Biochemist: Which surface does this nanobody cover on its target, a DUF3291 domain-containing protein from the Bacteroidota/Chlorobiota group?

The target is: MLLSEYDERKIDLPYKMIVSLTKIELRTYSKLPAFFKFNGQIIQEIKQSNCVQFKVTGNWNLKVWYTMSLWQSEQDLLDFYRNGTHREAMKQATFFSQNMHTTRIESAQLISWKAAKKTLQSTENQPKNYKNKQ

The starting nanobody is: EVQLVESGGGLVQPGGSLRLSCTTSTSPLSLLEVGWYRQAPGKQRELVASITNGGILEYADSMKGRFTISRDNARNTVFLEMNNLTTEDTAVYYCNADKLTGGGELILYWGQGTQVTVSS

This is the structural model for those sequences.
Amino acid sequence: MLLSEYDERKIDLPYKMIVSLTKIELRTYSKLPAFFKFNGQIIQEIKQSNCVQFKVTGNWNLKVWYTMSLWQSEQDLLDFYRNGTHREAMKQATFFSQNMHTTRIESAQLISWKAAKKTLQSTENQPKNYKNKQ
Amino acid sequence: EVQLVESGGGLVQPGGSLRLSCTTSTSPLSLLEVGWYRQAPGKQRELVASITNGGILEYADSMKGRFTISRDNARNTVFLEMNNLTTEDTAVYYCNADKLTGGGELILYWGQGTQVTVSS
Repeated sequence: MLLSEYDERKIDLPYKMIVSLTKIELRTYSKLPAFFKFNGQIIQEIKQSNCVQFKVTGNWNLKVWYTMSLWQSEQDLLDFYRNGTHREAMKQATFFSQNMHTTRIESAQLISWKAAKKTLQSTENQPKNYKNKQ
Repeated sequence: EVQLVESGGGLVQPGGSLRLSCTTSTSPLSLLEVGWYRQAPGKQRELVASITNGGILEYADSMKGRFTISRDNARNTVFLEMNNLTTEDTAVYYCNADKLTGGGELILYWGQGTQVTVSS
């Protein structure tokens, strides 16, 4: 989401690990099959990337979904975002989602879902300064 | 947390065979979908083979006929039989498992990997 603001230079400090947090809100319950198909594709892409660890969960009504992914470096995360297969999959996300918010934090391990949701909520309410397309 | 331990890697001559093992702890293998992935230096990690807890198999196209994945739930072990190896099979082989927790989250786990080197 903020990728246009990043310098694409390599990260020189390999122990600065990154956790990417994403919140996805479905338009309606009838979009669950499309979401599950998309989620399956993303999980396969994750398994073939440099991602170190990954979790996904839904809220009780299955309308809001959260992911966390752990990466050895910001460059590894950026390479994943720029993958042509991933970019094509993300274009399909507008079919089933009404809102998607992503943020990243510096962490050597995945965090609790409580902390992840709090971080996503606090950054979701910030004005967007970048005018980037998803 | 699921711990995965790979073993069975090593040095083998071209045309040779190896059997890799992935043993799970802390969770019964019968509840997991397990796959083998590999990563050669400078390359992306790629699927080799996977097996669901229901026994459905998937192989990368280049591995068909040479590699066989199987599971032994009683021993909490998934095997990868690799035959007719070539130098292009040289890589670190990783075991991966998907776990669905009681809280409804899906978590991916990786082992530390086992080195396979094919060299004459």

Structural biologist: It covers the end of a helix, a short loop and the following strand. The nanobody's CDR3 loop runs along that strand, its Leu106 and Leu108 forming backbone hydrogen bonds with target Val56 and Phe54. Binder Tyr37, Asp98 and Trp110 gather around target Lys47. Numbering is sequential along each chain, not an antibody scheme. All structures and binding effects here are computed and remain experimentally untested.

Biochemist: As a first step, would E105F, L106V and L108I together loosen its grip?

Structural biologist: Yes, its predicted grip loosens greatly. Binder Glu105 originally forms a salt bridge with target Lys55, while the two leucines cover target Ile43, Lys47, Phe54 and Val56. The variant removes the charge and branches both side chains nearer the backbone. It has no reliable placement, and no single substitution can be blamed.

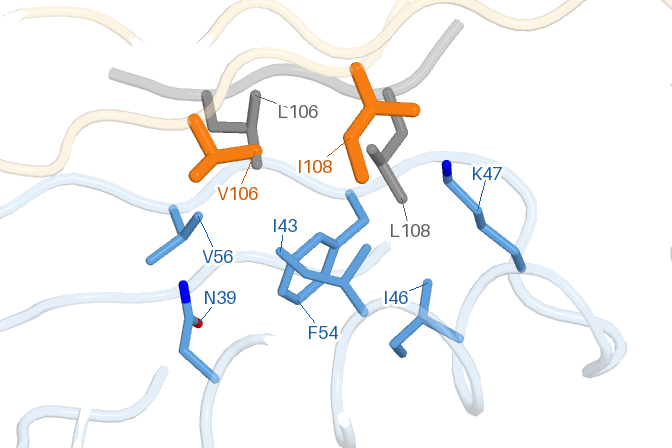
Binder L108I and L106V near target Ile43, Phe54 and Val56, with old side chains gray, new ones orange and target residues blue. Only one of the repeated predictions is pictured each time, with dashes for its possible hydrogen bonds; some don't hold up in repeat predictions, and the text doesn't count them.

Biochemist: Briefly, E105K, L106A and L108W, and binding?

Structural biologist: They are predicted to impair it severely. At the same positions, the charge reverses, one leucine shrinks and the other becomes a bulky ring system. Any of these could disturb the fit along the strand, but the new contacts are too uncertain to read.

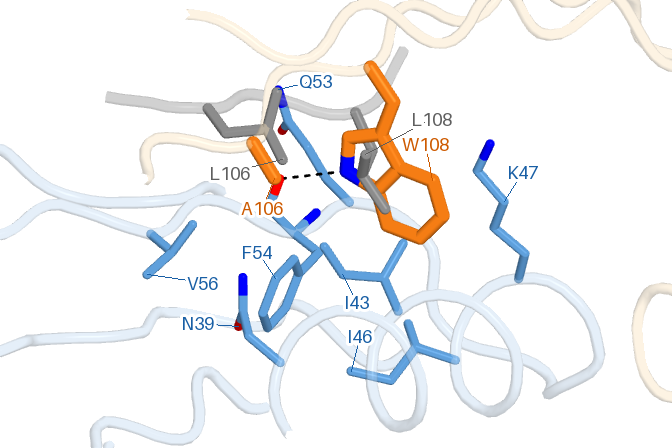
Binder L108W and L106A beside target Ile43, Lys47, Phe54 and Val56.

Biochemist: Suppose I107L goes in. What happens to binding?

Structural biologist: Predicted binding decreases sharply. Binder Ile107 rests against target Lys55, and with leucine no dependable complex emerges. The contacts don't explain why so modest a change costs so much.

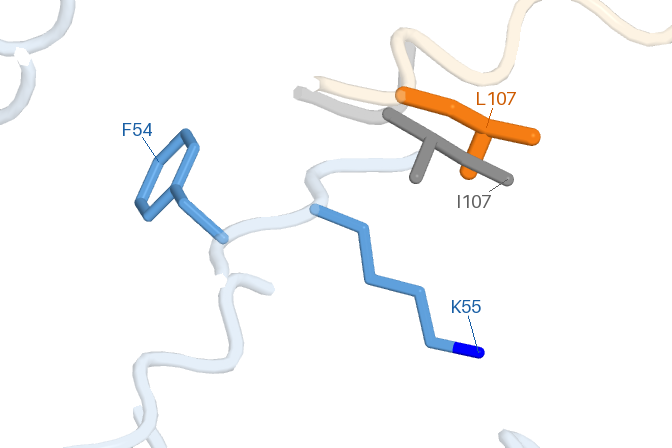
Binder I107L beside target Phe54 and Lys55.

Biochemist: Is the E105R variant a stronger binder?

Structural biologist: No, it is predicted to be much weaker. Besides pairing with target Lys55, binder Glu105 touches target Thr57 and hydrogen-bonds to target Trp113. Arginine may lose that fit and repel the lysine, though without a trustworthy bound structure this is only an inference.

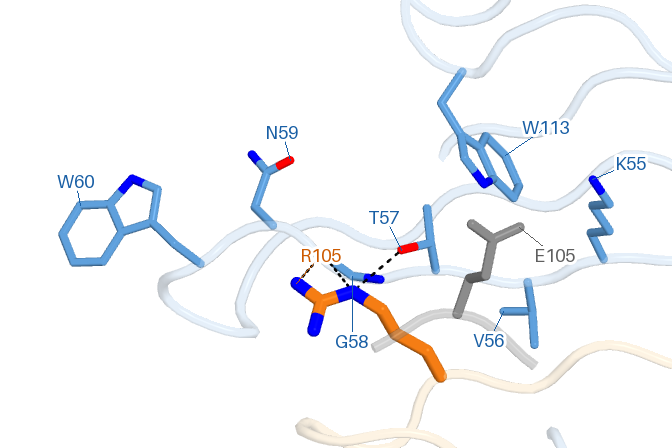
Binder E105R near target Lys55, Thr57 and Trp113.

Biochemist: How should G104N rank against the reference, our best design so far?

Structural biologist: Above it in predicted binding, so it becomes the reference. Binder Gly104 only grazes target Val56 and Thr57. Asparagine sits against target Gly58, making a backbone-to-backbone hydrogen bond and a second bond to that residue's backbone, which plausibly extends the strand pairing. Binder Leu106 also gains target Ile43, while binder Glu105 loses its salt bridge, so that bridge appears dispensable.

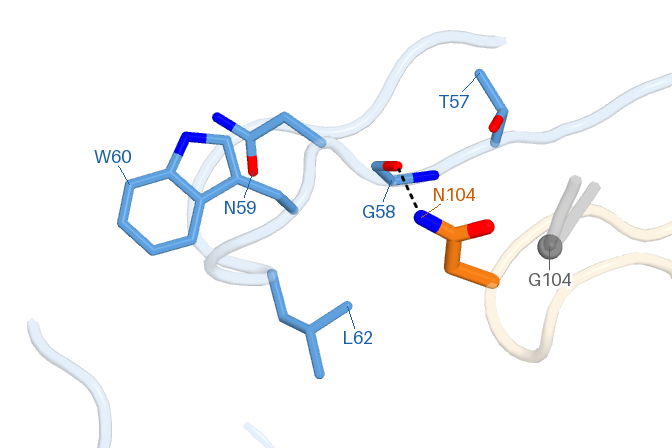
Binder G104N beside target Thr57, Gly58 and Asn59.

Biochemist: With N96D, D98S and L108F, would it lose grip?

Structural biologist: Yes, the modelled grip is far looser. Binder Asn96 hydrogen-bonds to target Lys47, Asp98 forms a salt bridge with it, and Leu108 lies against it. Moving the negative charge and adding a ring alters three of that lysine's partners at once. No clear binding arrangement results, and their effects can't be separated.

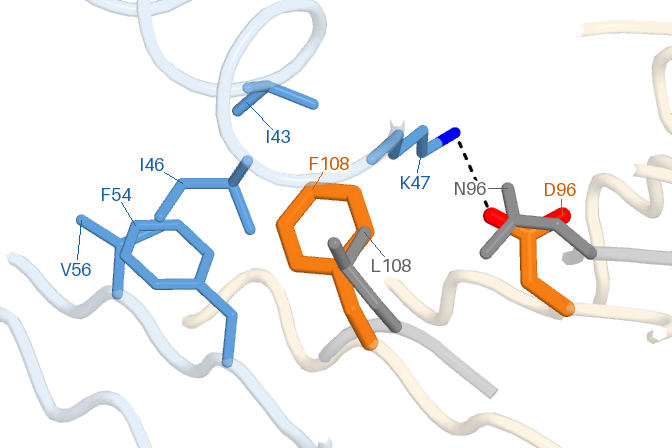
Binder L108F and N96D near target Ile43, Lys47 and Phe54.

Biochemist: And L108Y alone, in brief?

Structural biologist: It badly impairs predicted binding. Binder Leu108 fits among target Ile43, Lys47 and Phe54, where helix meets strand. The tyrosine variant can't be placed convincingly, suggesting that this spot suits leucine's particular size and nonpolar shape.

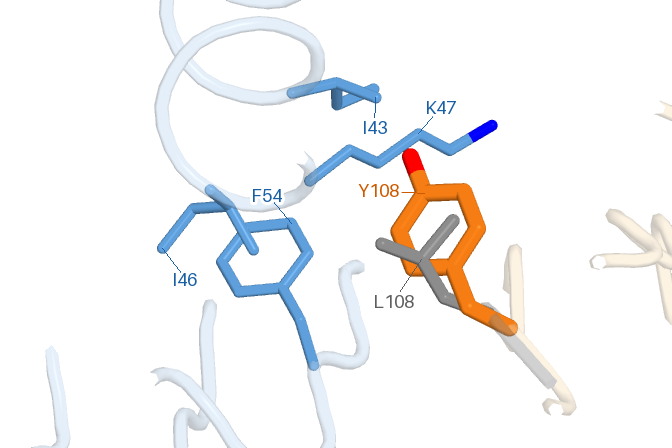
Binder L108Y among target Ile43, Ile46, Lys47 and Phe54.

Biochemist: What happens if E58K, L106Y and I107Q are introduced?

Structural biologist: Computed binding increases, and all three join the reference. Binder Tyr106 keeps leucine's backbone bond and its contacts with target Ile43 and Val56, and its ring also reaches target Phe54. Binder Gln107 lies against target Lys55 as isoleucine does, and binder position 58 makes no lasting contact either way. Elsewhere, binder Asn104 gains target Trp65, while binder Tyr37 and Leu47 lose contacts with target Gln48, and binder Asn96 loses its hydrogen bond. The broader aromatic packing may help, but this step doesn't isolate it.

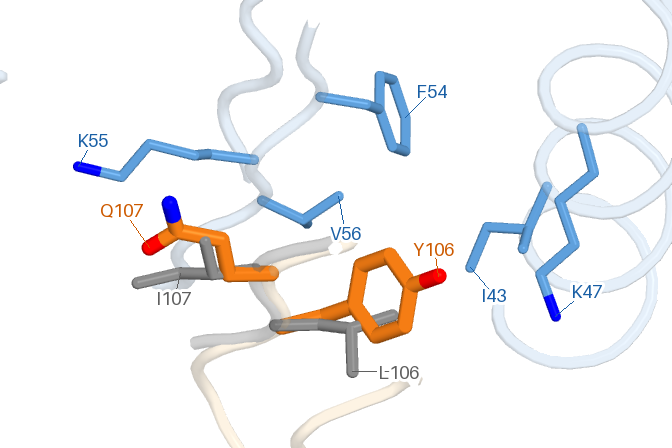
Binder L106Y and I107Q beside target Ile43, Phe54, Lys55 and Val56.

Biochemist: Does going back with N104G make a stronger binder?

Structural biologist: No, a far weaker one is expected. Glycine gives up both bonds to target Gly58 and the contact with target Trp65. Binder Glu105 gains target Trp113 and binder Tyr109 gains target Gln53, evidently without compensating.

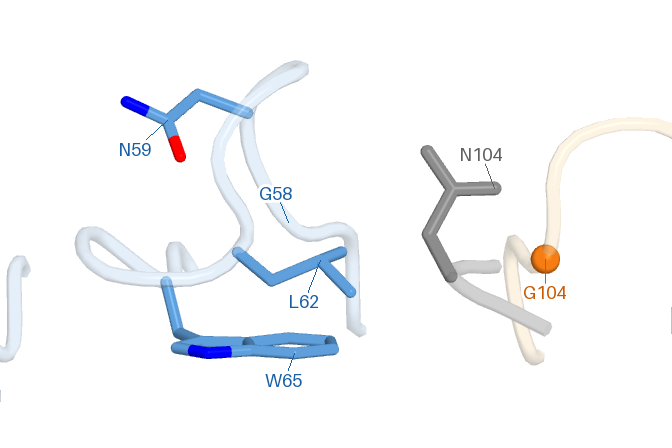
Binder N104G near target Gly58 and Trp65.

Biochemist: Where does D98N rank?

Structural biologist: Below the reference in predicted binding. The salt bridge to target Lys47 becomes a neutral hydrogen bond. Since the two side chains are similar in shape, the charge itself probably matters.

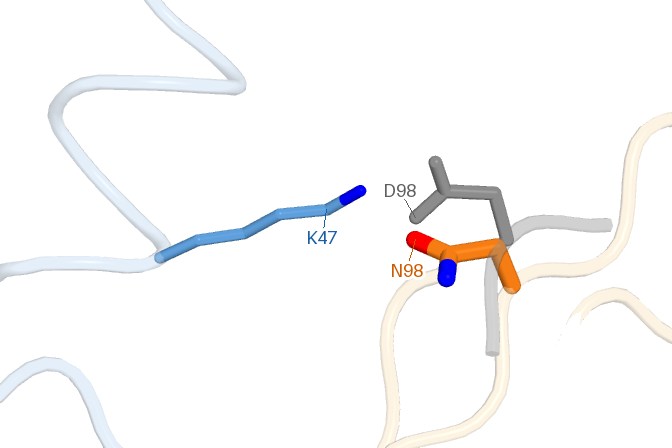
Binder D98N beside target Lys47.

Biochemist: Would an N104W variant lose grip?

Structural biologist: Yes, its computed grip loosens a great deal. Tryptophan retains the backbone pairing with target Gly58 and reaches target Leu62, but loses the second hydrogen bond and the packing against Gly58 and Trp65. A compact amide seems better matched to that exposed backbone.

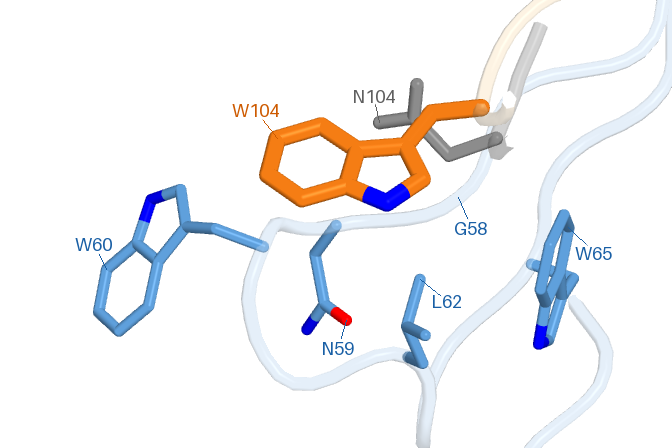
Binder N104W near target Gly58, Leu62 and Trp65.

Biochemist: In short, what do N96K, E105P and Y106W do to binding?

Structural biologist: They impair it heavily in the prediction, leaving no credible docking. In the reference, binder Asn96 skims target Lys47, Glu105 touches target Thr57, and Tyr106 pairs with target Val56. Lysine could repel Lys47, proline could distort the paired backbone, and tryptophan could crowd the site, but the cause is unresolved.

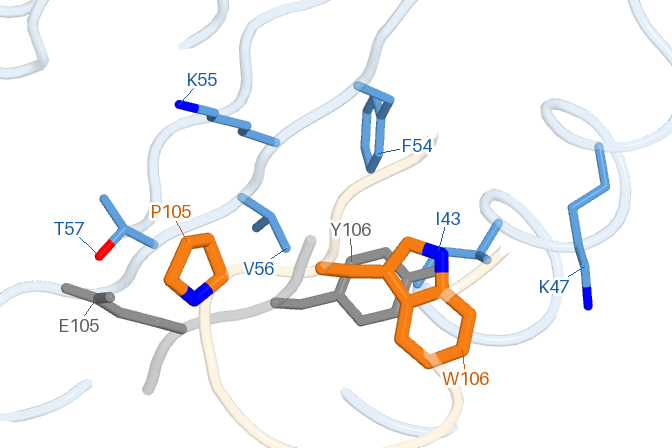
Binder Y106W and E105P near target Phe54, Val56 and Thr57.

Biochemist: Say N96H is introduced. What happens?

Structural biologist: Predicted binding increases, and the reference now carries His96. Like asparagine, it only brushes target Lys47, so the contacts don't account for the gain.

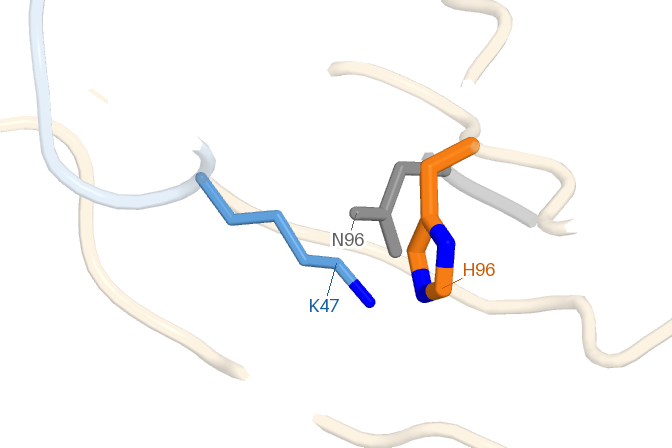
Binder N96H near target Lys47.

Biochemist: Is a variant with G103R, Y106F and Q107I stronger?

Structural biologist: No, it is modelled as much weaker. Binder position 103 trades a faint touch on target Trp65 for contact with target Leu62. Binder Phe106 and Ile107 keep their predecessors' partners, and binder Arg45 gains a bond to the backbone of target Cys51. Losing glycine's flexibility or tyrosine's hydroxyl might matter, but the contacts offer no clear explanation.

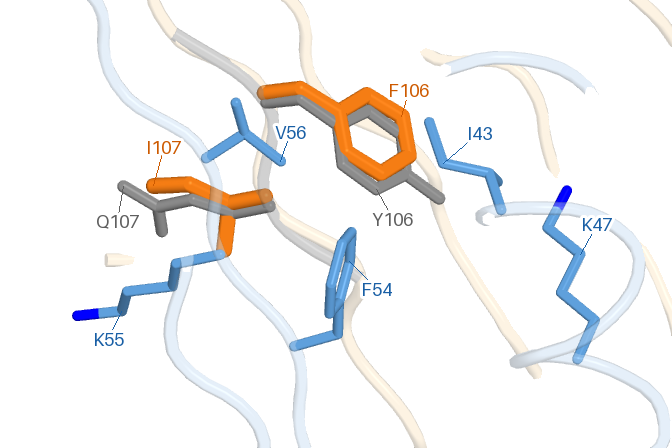
Binder Y106F and Q107I beside target Ile43, Phe54, Lys55 and Val56.

Biochemist: How do N104R, Q107E and L108E together rank?

Structural biologist: Below the reference in expected binding. Binder Arg104 preserves both bonds to target Gly58 and adds target Leu62, while Glu107 stays against target Lys55. Binder Glu108 still pairs with target Phe54 but loses leucine's packing against target Lys47. Binder Arg45 gains bonds to the target backbone at Lys47, Ser49 and Cys51. A charge in leucine's nonpolar seat may outweigh those gains, though the substitutions aren't separated.

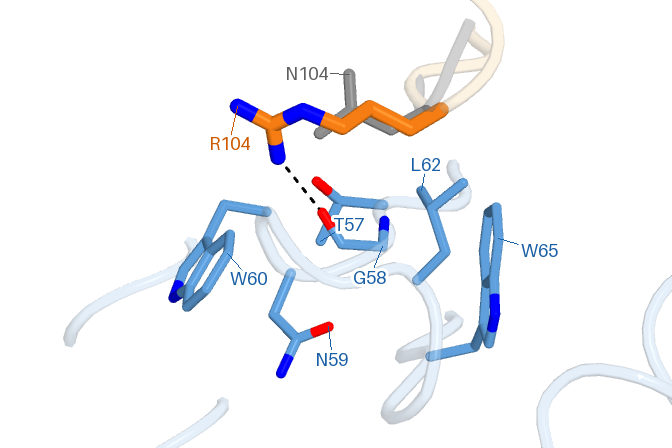
Binder N104R near target Gly58, Leu62 and Trp65.

Biochemist: Which design is best overall?

Structural biologist: The one carrying E58K, N96H, G104N, L106Y and I107Q. Its predicted binding is far better than the starting design's, and its interface is modelled with confidence.

Its sequence is: EVQLVESGGGLVQPGGSLRLSCTTSTSPLSLLEVGWYRQAPGKQRELVASITNGGILKYADSMKGRFTISRDNARNTVFLEMNNLTTEDTAVYYCHADKLTGGNEYQLYWGQGTQVTVSS

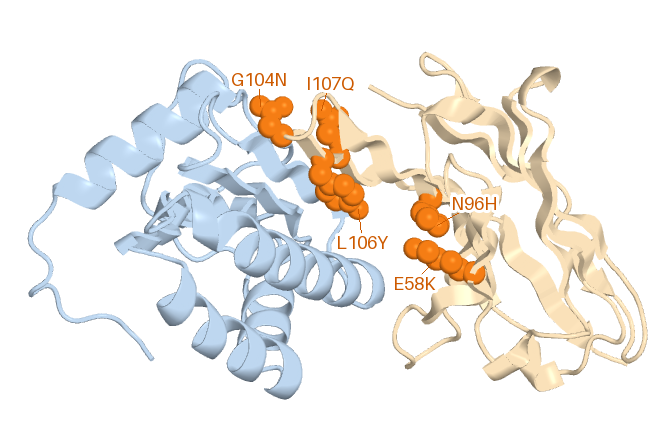
The whole final complex, with the target pale blue, the binder pale orange and side chains that differ from the start as orange spheres.

Biochemist: So what does this target want from a binder?

Structural biologist: The predictions favor a CDR3 whose positions 104, 106 and 108 pair backbone to backbone with target Gly58, Val56 and Phe54. They favor asparagine at 104 for its extra hydrogen bond, leucine at 108, and a negative charge at 98 facing target Lys47, which binder Tyr37 and Trp110 also contact. Tyrosine at 106 spans the target's nonpolar patch, although its support comes from combined substitutions, and histidine at 96 is favored for unclear reasons.

On the binder, they argue against glycine or tryptophan at 104, arginine at 105, leucine at 107, tyrosine at 108 and neutralizing Asp98. Added contacts alone don't ensure better predicted binding.